# Tuning a nanobody against an SRPBCC domain protein

The target is an SRPBCC domain-containing protein from a Rhodothermaceae bacterium, possibly one domain of a longer chain.

Target sequence: MFGIYHDVVLDIAPAKVFTAFSTETGLNSWWTDRCKADRRIGGTYEFYFDPDYHWSAEVIELTESKQITWIFTQADRDWTGTKLSFNLIHSDGKLLLRMEHTGWKARNHHFRHSSYWWAQYLRKLKESLVTTPE

The binder is a 122-residue nanobody, numbered sequentially along its chain.

Starting sequence: QVQLQESGGGLVQPGGSLRLSCSASGSTKHIDIMGWYRQALGKQRELVANISLFGSTNYIDSVKGRFTISRDNAKNMVYLQMNSLKPEDTAVYFCNAIKILFPVEGAIFDYWGQGTQVTVSS

Modelled complex:
């Protein structure tokens, strides 16, 4: 099993960052075109990407303003069964956003492509938070 | 899904300037690269300039120093400032956008505007 790992240093309040990756409005601001979020352990997130893509994941870990983990239950053959986590870590007076996307069966083209685009989308997330008034 | 609308073309004398604008509408969240291509009569469409979401630019050699591409992500706009225009710049200019649907493998979409004519008098 293989994983994708990215760390992003932030100077933003943890609750604001957590809102960006855990709520419908938050996810829609940088990643999804539409999202339905049942934000509880065992809850289902529905991720929509226009025009016709609908993926689903179940929340398996959740600590408010700290971390969320999903397991993908309905996606494509590569993402289904993978786990995605976002963790907020305090280190040396800084906030670290740690993204892990694990359980990949192979380091195929889609894995390498996802590794690159995760970095780009995390940059979109970071820049949207820096430019948004509180 | 994504509609592109160009404006700013026209007739201009050699040495003159024009500014092209392109507005993107519809499902624009996943647009990564925007740019301008041109097609002169009897020739293949060629890249003029492009700009990434984060501001990295590329230009063909024949326009470097004369043309400037810029982008306003909040308005979903891309601009091409064309200075010191030459007769060889005469062409139909097309706005282009490349959309990448992360996380979907192979979901890469090209969108094209209708084109705007730029004519530099000979």

The site spans helices, strands and loops. Target aromatics W31, F49, Y53, W55, W79, W117, W118 and Y121 face the binder's CDR1 and CDR3, with acidic D33, D50 and D78 nearby. CDR2 rests against target R123, K124 and E127.

Nothing here is measured: every structure and every effect on binding is a prediction. Each variant is built on, and compared with, the best design so far, called the incumbent.

## Variant 1: V104->K

Would V104->K, in CDR3, be predicted to mature affinity?

Result: No, predicted affinity erodes. Lysine lies against target Y53, as valine does, but finds no charged partner. CDR1 hydrogen bonds rearrange, and binder F102 loses touch with target W31. A charge with nothing to pair with may be a poor trade for a compact hydrophobic group. The starting design stays.

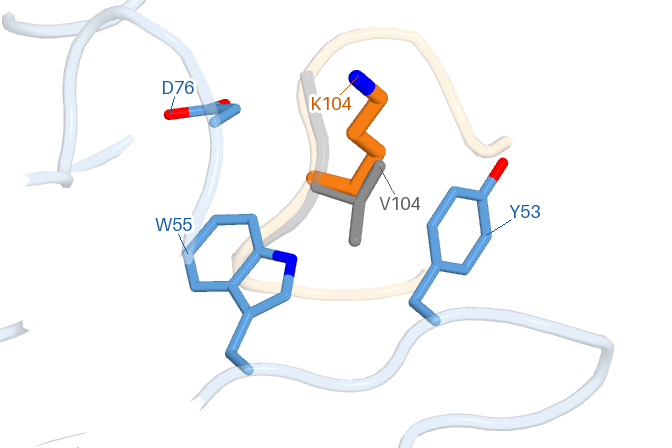
Binder edit V104->K near target Y53, W55 and D76, with the old side chain gray, the new one orange and target residues blue. Only one of the repeated predictions is pictured each time, with dashes for its possible hydrogen bonds; the text counts only contacts that most of the models share.

## Variant 2: K29->Y

Does the binder bind better in the model with K29->Y, in CDR1?

Result: No, it is predicted to bind worse. Lysine hydrogen-bonds to the backbone of target N28 and T32, lies along W31, and bonds through its own backbone to target K124. Tyrosine only touches N28. New contacts elsewhere, including a salt bridge from binder K99 to target D33, apparently fail to compensate. K29 stays.

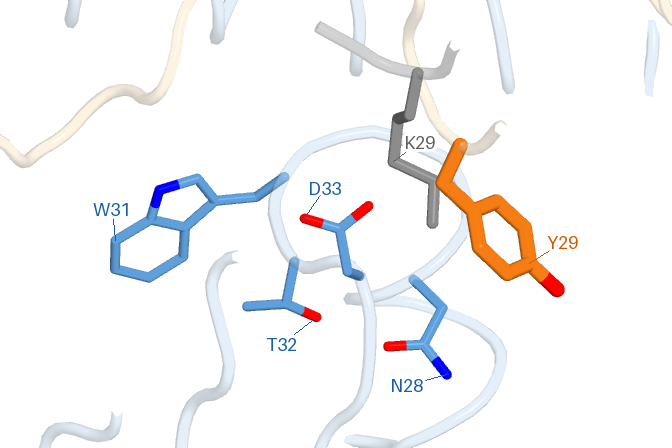
Binder edit K29->Y with target N28, W31, T32 and D33.

## Variant 3: D32->N

Should D32->N, in CDR1, go into an affinity-maturation round?

Result: It is optional; predicted binding seems unaffected. Both side chains rest on target W117. They are similar in size, so removing the charge alone appears to matter little. The incumbent is unchanged.

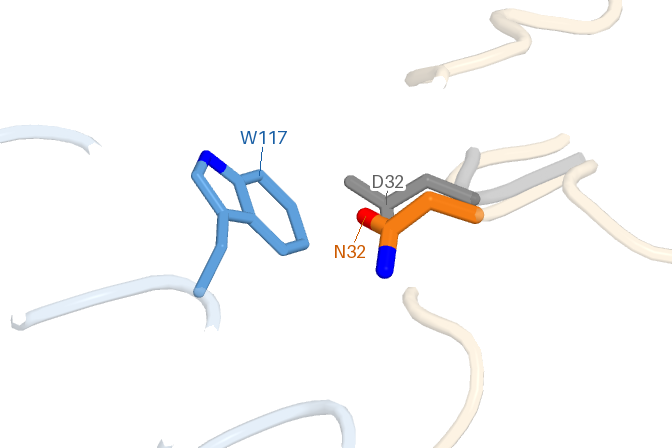
Binder edit D32->N beside target W117.

## Variant 4: S27->N

Would S27->N, in CDR1, count as affinity-maturing in the model?

Result: No, predicted affinity stays flat. Serine touches target D50, while asparagine hydrogen-bonds to both D33 and D50. Such bonds may merely replace those the groups would make with water. The edit is not kept.

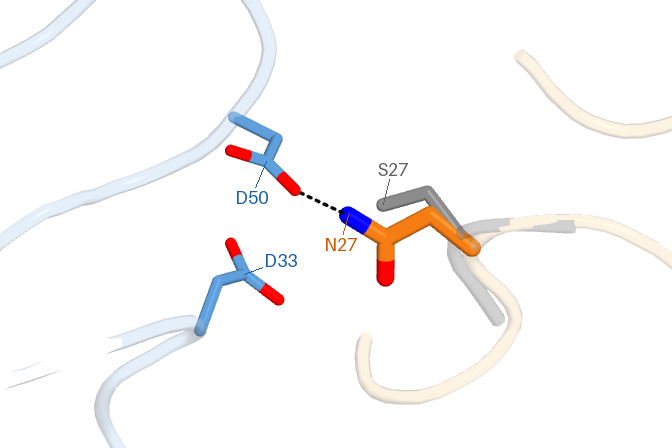
Binder edit S27->N with target D33 and D50.

## Variant 5: V104->Y

Is binding expected to improve with V104->Y, in CDR3?

Result: No, it is expected to weaken. Tyrosine extends valine's contact with target Y53 to F49 and W55. However, binder P103 leaves target W31, and binder H30 loses its hydrogen bond to target D33. The ring may win its extra contacts at its neighbours' expense. The starting design remains the incumbent.

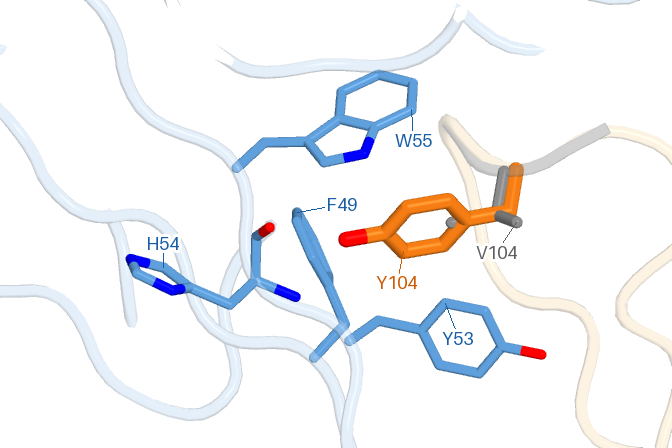
Binder edit V104->Y among target F49, Y53, H54 and W55.

## Variant 6: D32->W

Does D32->W, in CDR1, belong in an affinity-maturation round?

Result: Yes; it is predicted to boost binding. Aspartate reaches only target W117. Tryptophan covers W117, Q120, Y121 and K124 and hydrogen-bonds to Y121. Its broad indole ring probably buries a stretch of helix that aspartate and asparagine are too small to cover. This variant becomes the incumbent.

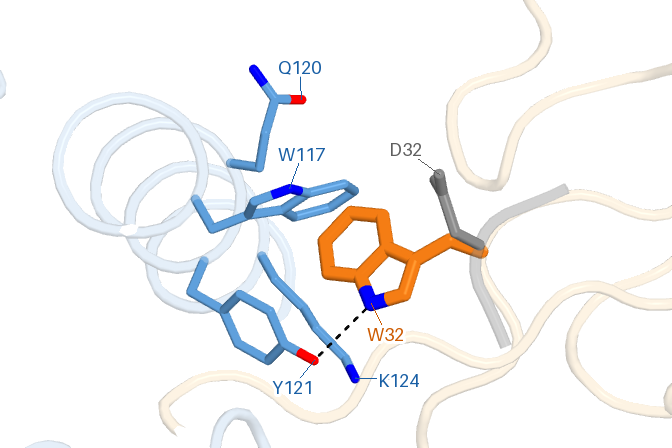
Binder edit D32->W with target W117, Q120, Y121 and K124.

## Variant 7: P103->V

Would P103->V, in CDR3, be expected to mature affinity?

Result: Yes, predicted affinity rises. Valine sits among the same target aromatics as proline: W31, F49, W55 and W79. Proline's backbone hydrogen bond to target H110 disappears, but binder F102 gains one, and binder E105 moves away from the like-charged target D78. Removing proline's ring constraint may let the loop settle more comfortably. V103 joins W32 in the incumbent.

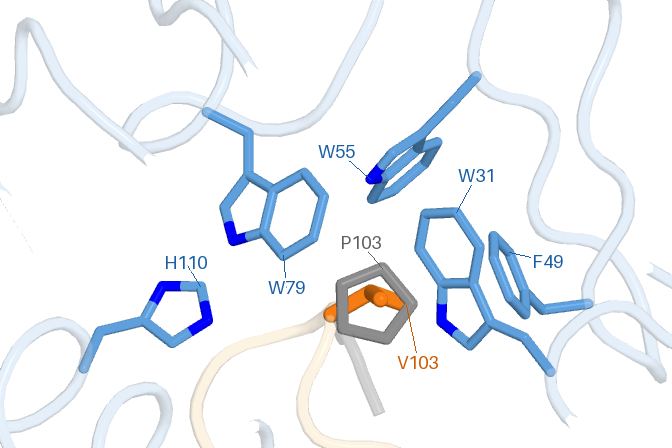
Binder edit P103->V with target W31, F49, W55, W79 and H110.

## Variant 8: S27->Y and V104->K

Does the modelled binder bind better with S27->Y in CDR1 and V104->K in CDR3 together?

Result: Yes, it is predicted to bind better. Tyrosine rests on target P51, whereas serine touches D50. Lysine keeps valine's contacts with target Y53 and W55 and adds a salt bridge to D76. Binder V103 and E105 gain backbone hydrogen bonds to target W55 and D76, respectively, though E105 again approaches D78.

Lysine forms no such bridge in variant 1, so its value may depend on the surrounding loop, which now carries V103. Neither edit can be credited alone, and both are carried forward.

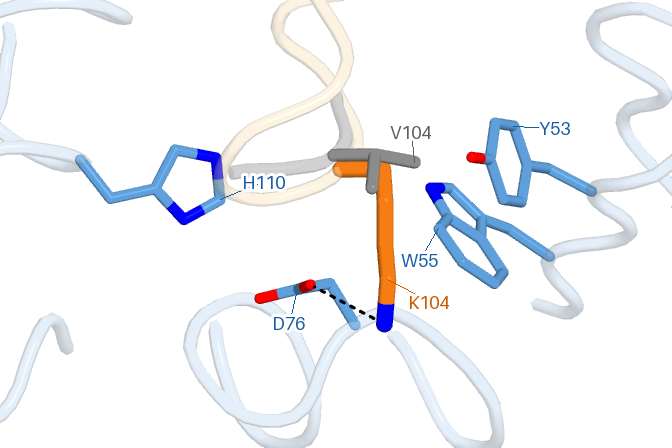
Binder edit V104->K with target Y53, W55, D76 and H110.

## Variant 9: W32->H

Should W32->H, in CDR1, be taken into affinity maturation?

Result: No; it severely undermines predicted binding. Histidine touches only target W117, giving up Q120, K124 and both the packing and the hydrogen bond with Y121. Aromatic character alone seems insufficient without tryptophan's reach. W32 stays.

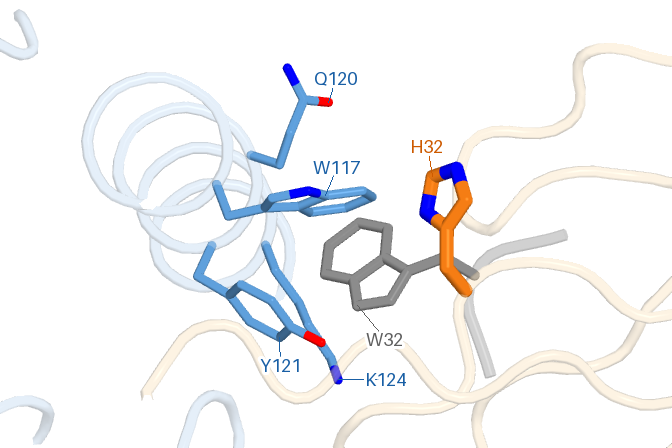
Binder edit W32->H with target W117, Q120, Y121 and K124.

## Variant 10: Y27->M

Would the model class Y27->M, in CDR1, as affinity-maturing?

Result: No, predicted affinity falls. Methionine lies against target D50 instead of P51, and binder E105 loses its backbone bond to target D76. Aromatic rings stack well on proline, which may explain the preference for tyrosine. Y27 stays.

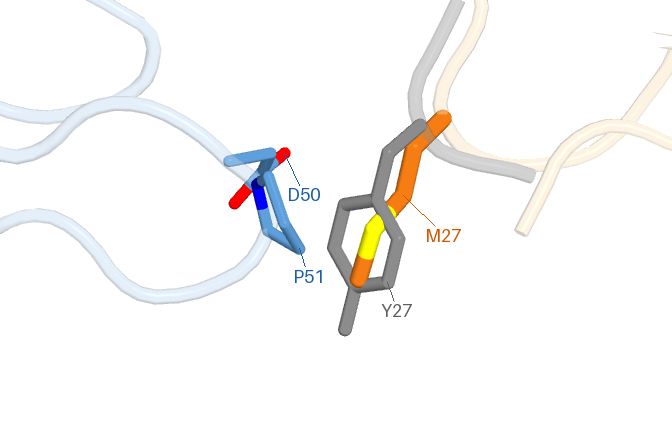
Binder edit Y27->M beside target D50 and P51.

## Variant 11: H30->Y

Is the binder predicted to hold the target better with H30->Y, in CDR1?

Result: No, predicted binding is worse. Histidine hydrogen-bonds to the backbone of target W31 and to D33 and Y121. Tyrosine keeps the W31 bond and packs more widely, reaching F49, but bonds to D33 through that residue's backbone and no longer bonds to Y121. Histidine's two ring nitrogens probably fit this polar network better. H30 stays.

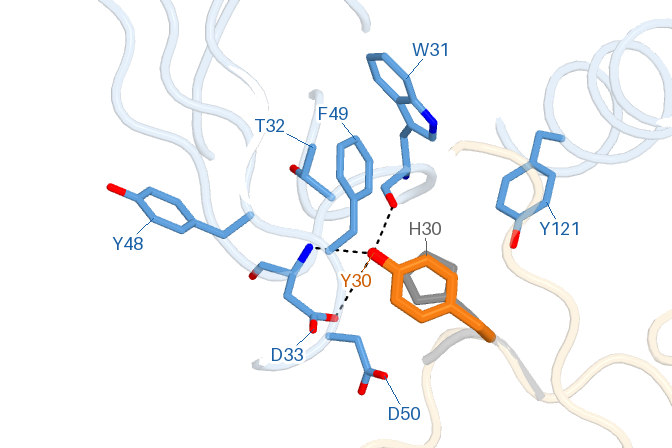
Binder edit H30->Y with target W31, D33, F49 and Y121.

## Variant 12: K29->Y

Should K29->Y, in CDR1, go into maturation on the present incumbent?

Result: No; predicted binding drops sharply. Lysine's hydrogen bonds to target N28, T32 and K124 vanish, and tyrosine scarcely grazes those residues or D33. Binder Y27 also leaves target P51, and binder K104 loses its salt bridge. As in variant 2, a rigid ring seems unable to replace a flexible amine that reaches backbone carbonyls. K29 stays.

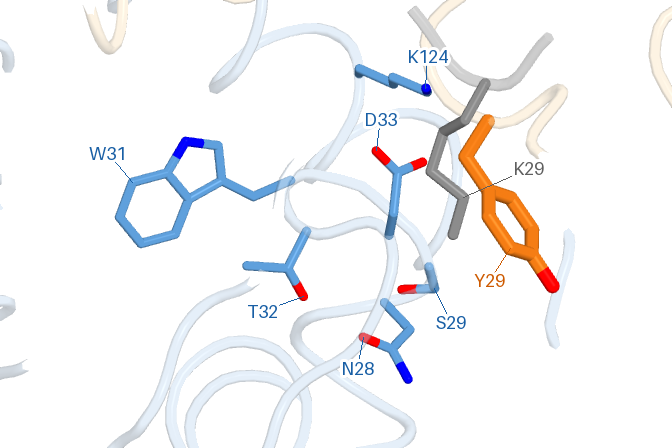
Binder edit K29->Y with target N28, T32, D33 and K124.

## Variant 13: E105->S

Would E105->S, in CDR3, raise computed affinity?

Result: No, computed affinity stays about level. Serine keeps the backbone bond to target D76 and the contact with H110, adds a backbone bond to H110, and removes the like charge near D78. This looks favorable, so the contacts do not explain the flat outcome. E105 stays.

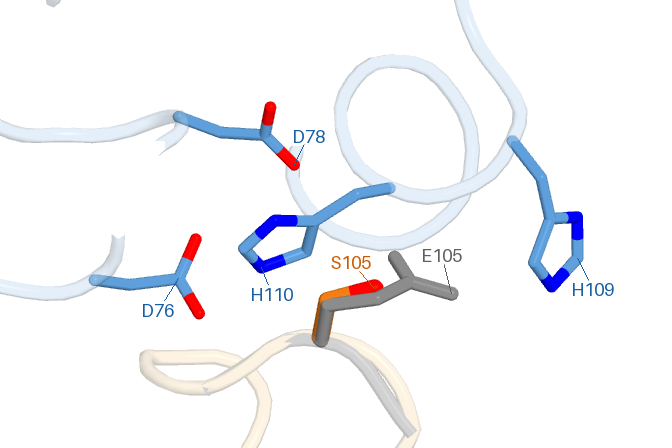
Binder edit E105->S with target D76, D78, H109 and H110.

## Variant 14: F102->I and K104->Y

Does predicted binding improve with F102->I and K104->Y, both in CDR3?

Result: No, predicted binding worsens. Isoleucine retains target W117, W118 and Y121 and gains W31, but loses phenylalanine's contact with W79. Tyrosine keeps touching target Y53 and D76, but loses W55 and the salt bridge. New backbone hydrogen bonds apparently do not make up the difference. Either edit, or both, could be responsible, and neither is kept.

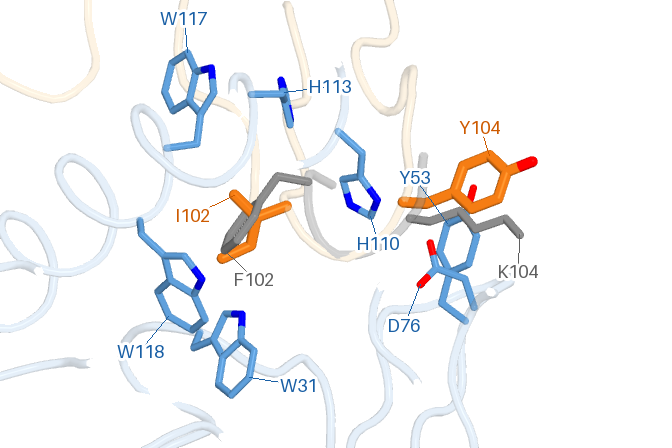
Binder edits F102->I and K104->Y with target W31, Y53, D76, H110, W117 and W118.

## Variant 15: H30->V

Is H30->V, in CDR1, worth including in a maturation round?

Result: No; predicted binding is far weaker. Valine still touches target Y121, but its side chain cannot hydrogen-bond, and the bonds to W31, D33 and Y121 all go. Binder K29 loses its bond to target T32, and binder K104 its salt bridge. Tyrosine preserves part of this network and costs less, suggesting that the hydrogen bonds matter. H30 stays.

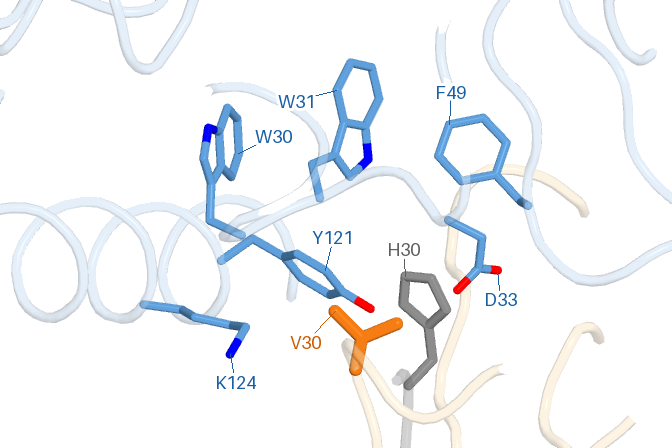
Binder edit H30->V with target W31, D33, F49 and Y121.

## The resulting design

The best design is variant 8, carrying S27->Y, D32->W, P103->V and V104->K. It is predicted to bind far better than the start, and its interface is modelled with confidence.

Final sequence: QVQLQESGGGLVQPGGSLRLSCSASGYTKHIWIMGWYRQALGKQRELVANISLFGSTNYIDSVKGRFTISRDNAKNMVYLQMNSLKPEDTAVYFCNAIKILFVKEGAIFDYWGQGTQVTVSS

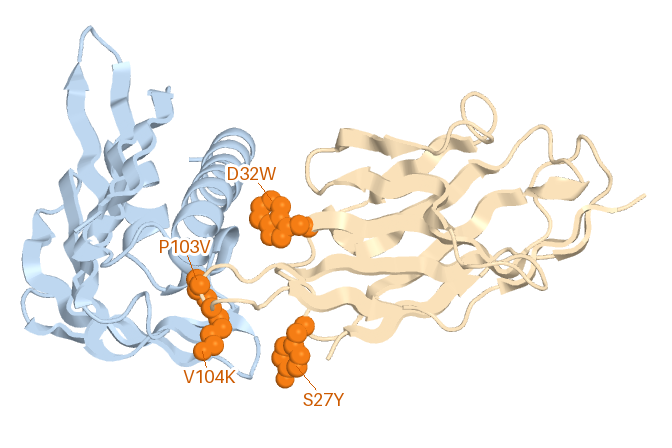
The final complex, with the target pale blue, the binder pale orange and side chains that differ from the start as orange spheres.

## What this target wants

In CDR1, the predictions favor a large aromatic, tryptophan, at binder position 32 to cover the target helix from W117 to K124. They favor lysine at 29 and histidine at 30 for their hydrogen bonds, and tyrosine over methionine at 27, against target P51.

In CDR3, they favor valine over proline at binder position 103, among the target's aromatics. Phenylalanine at 102 sits in the same cluster, though it is never changed alone. Lysine at 104 appears useful when it can pair with target D76, while position 105 tolerates serine.

The predictions argue against smaller side chains at binder position 32, tyrosine at 29 or 104, and tyrosine or valine at 30. Extra contacts alone do not assure better predicted binding, especially when they displace existing hydrogen bonds.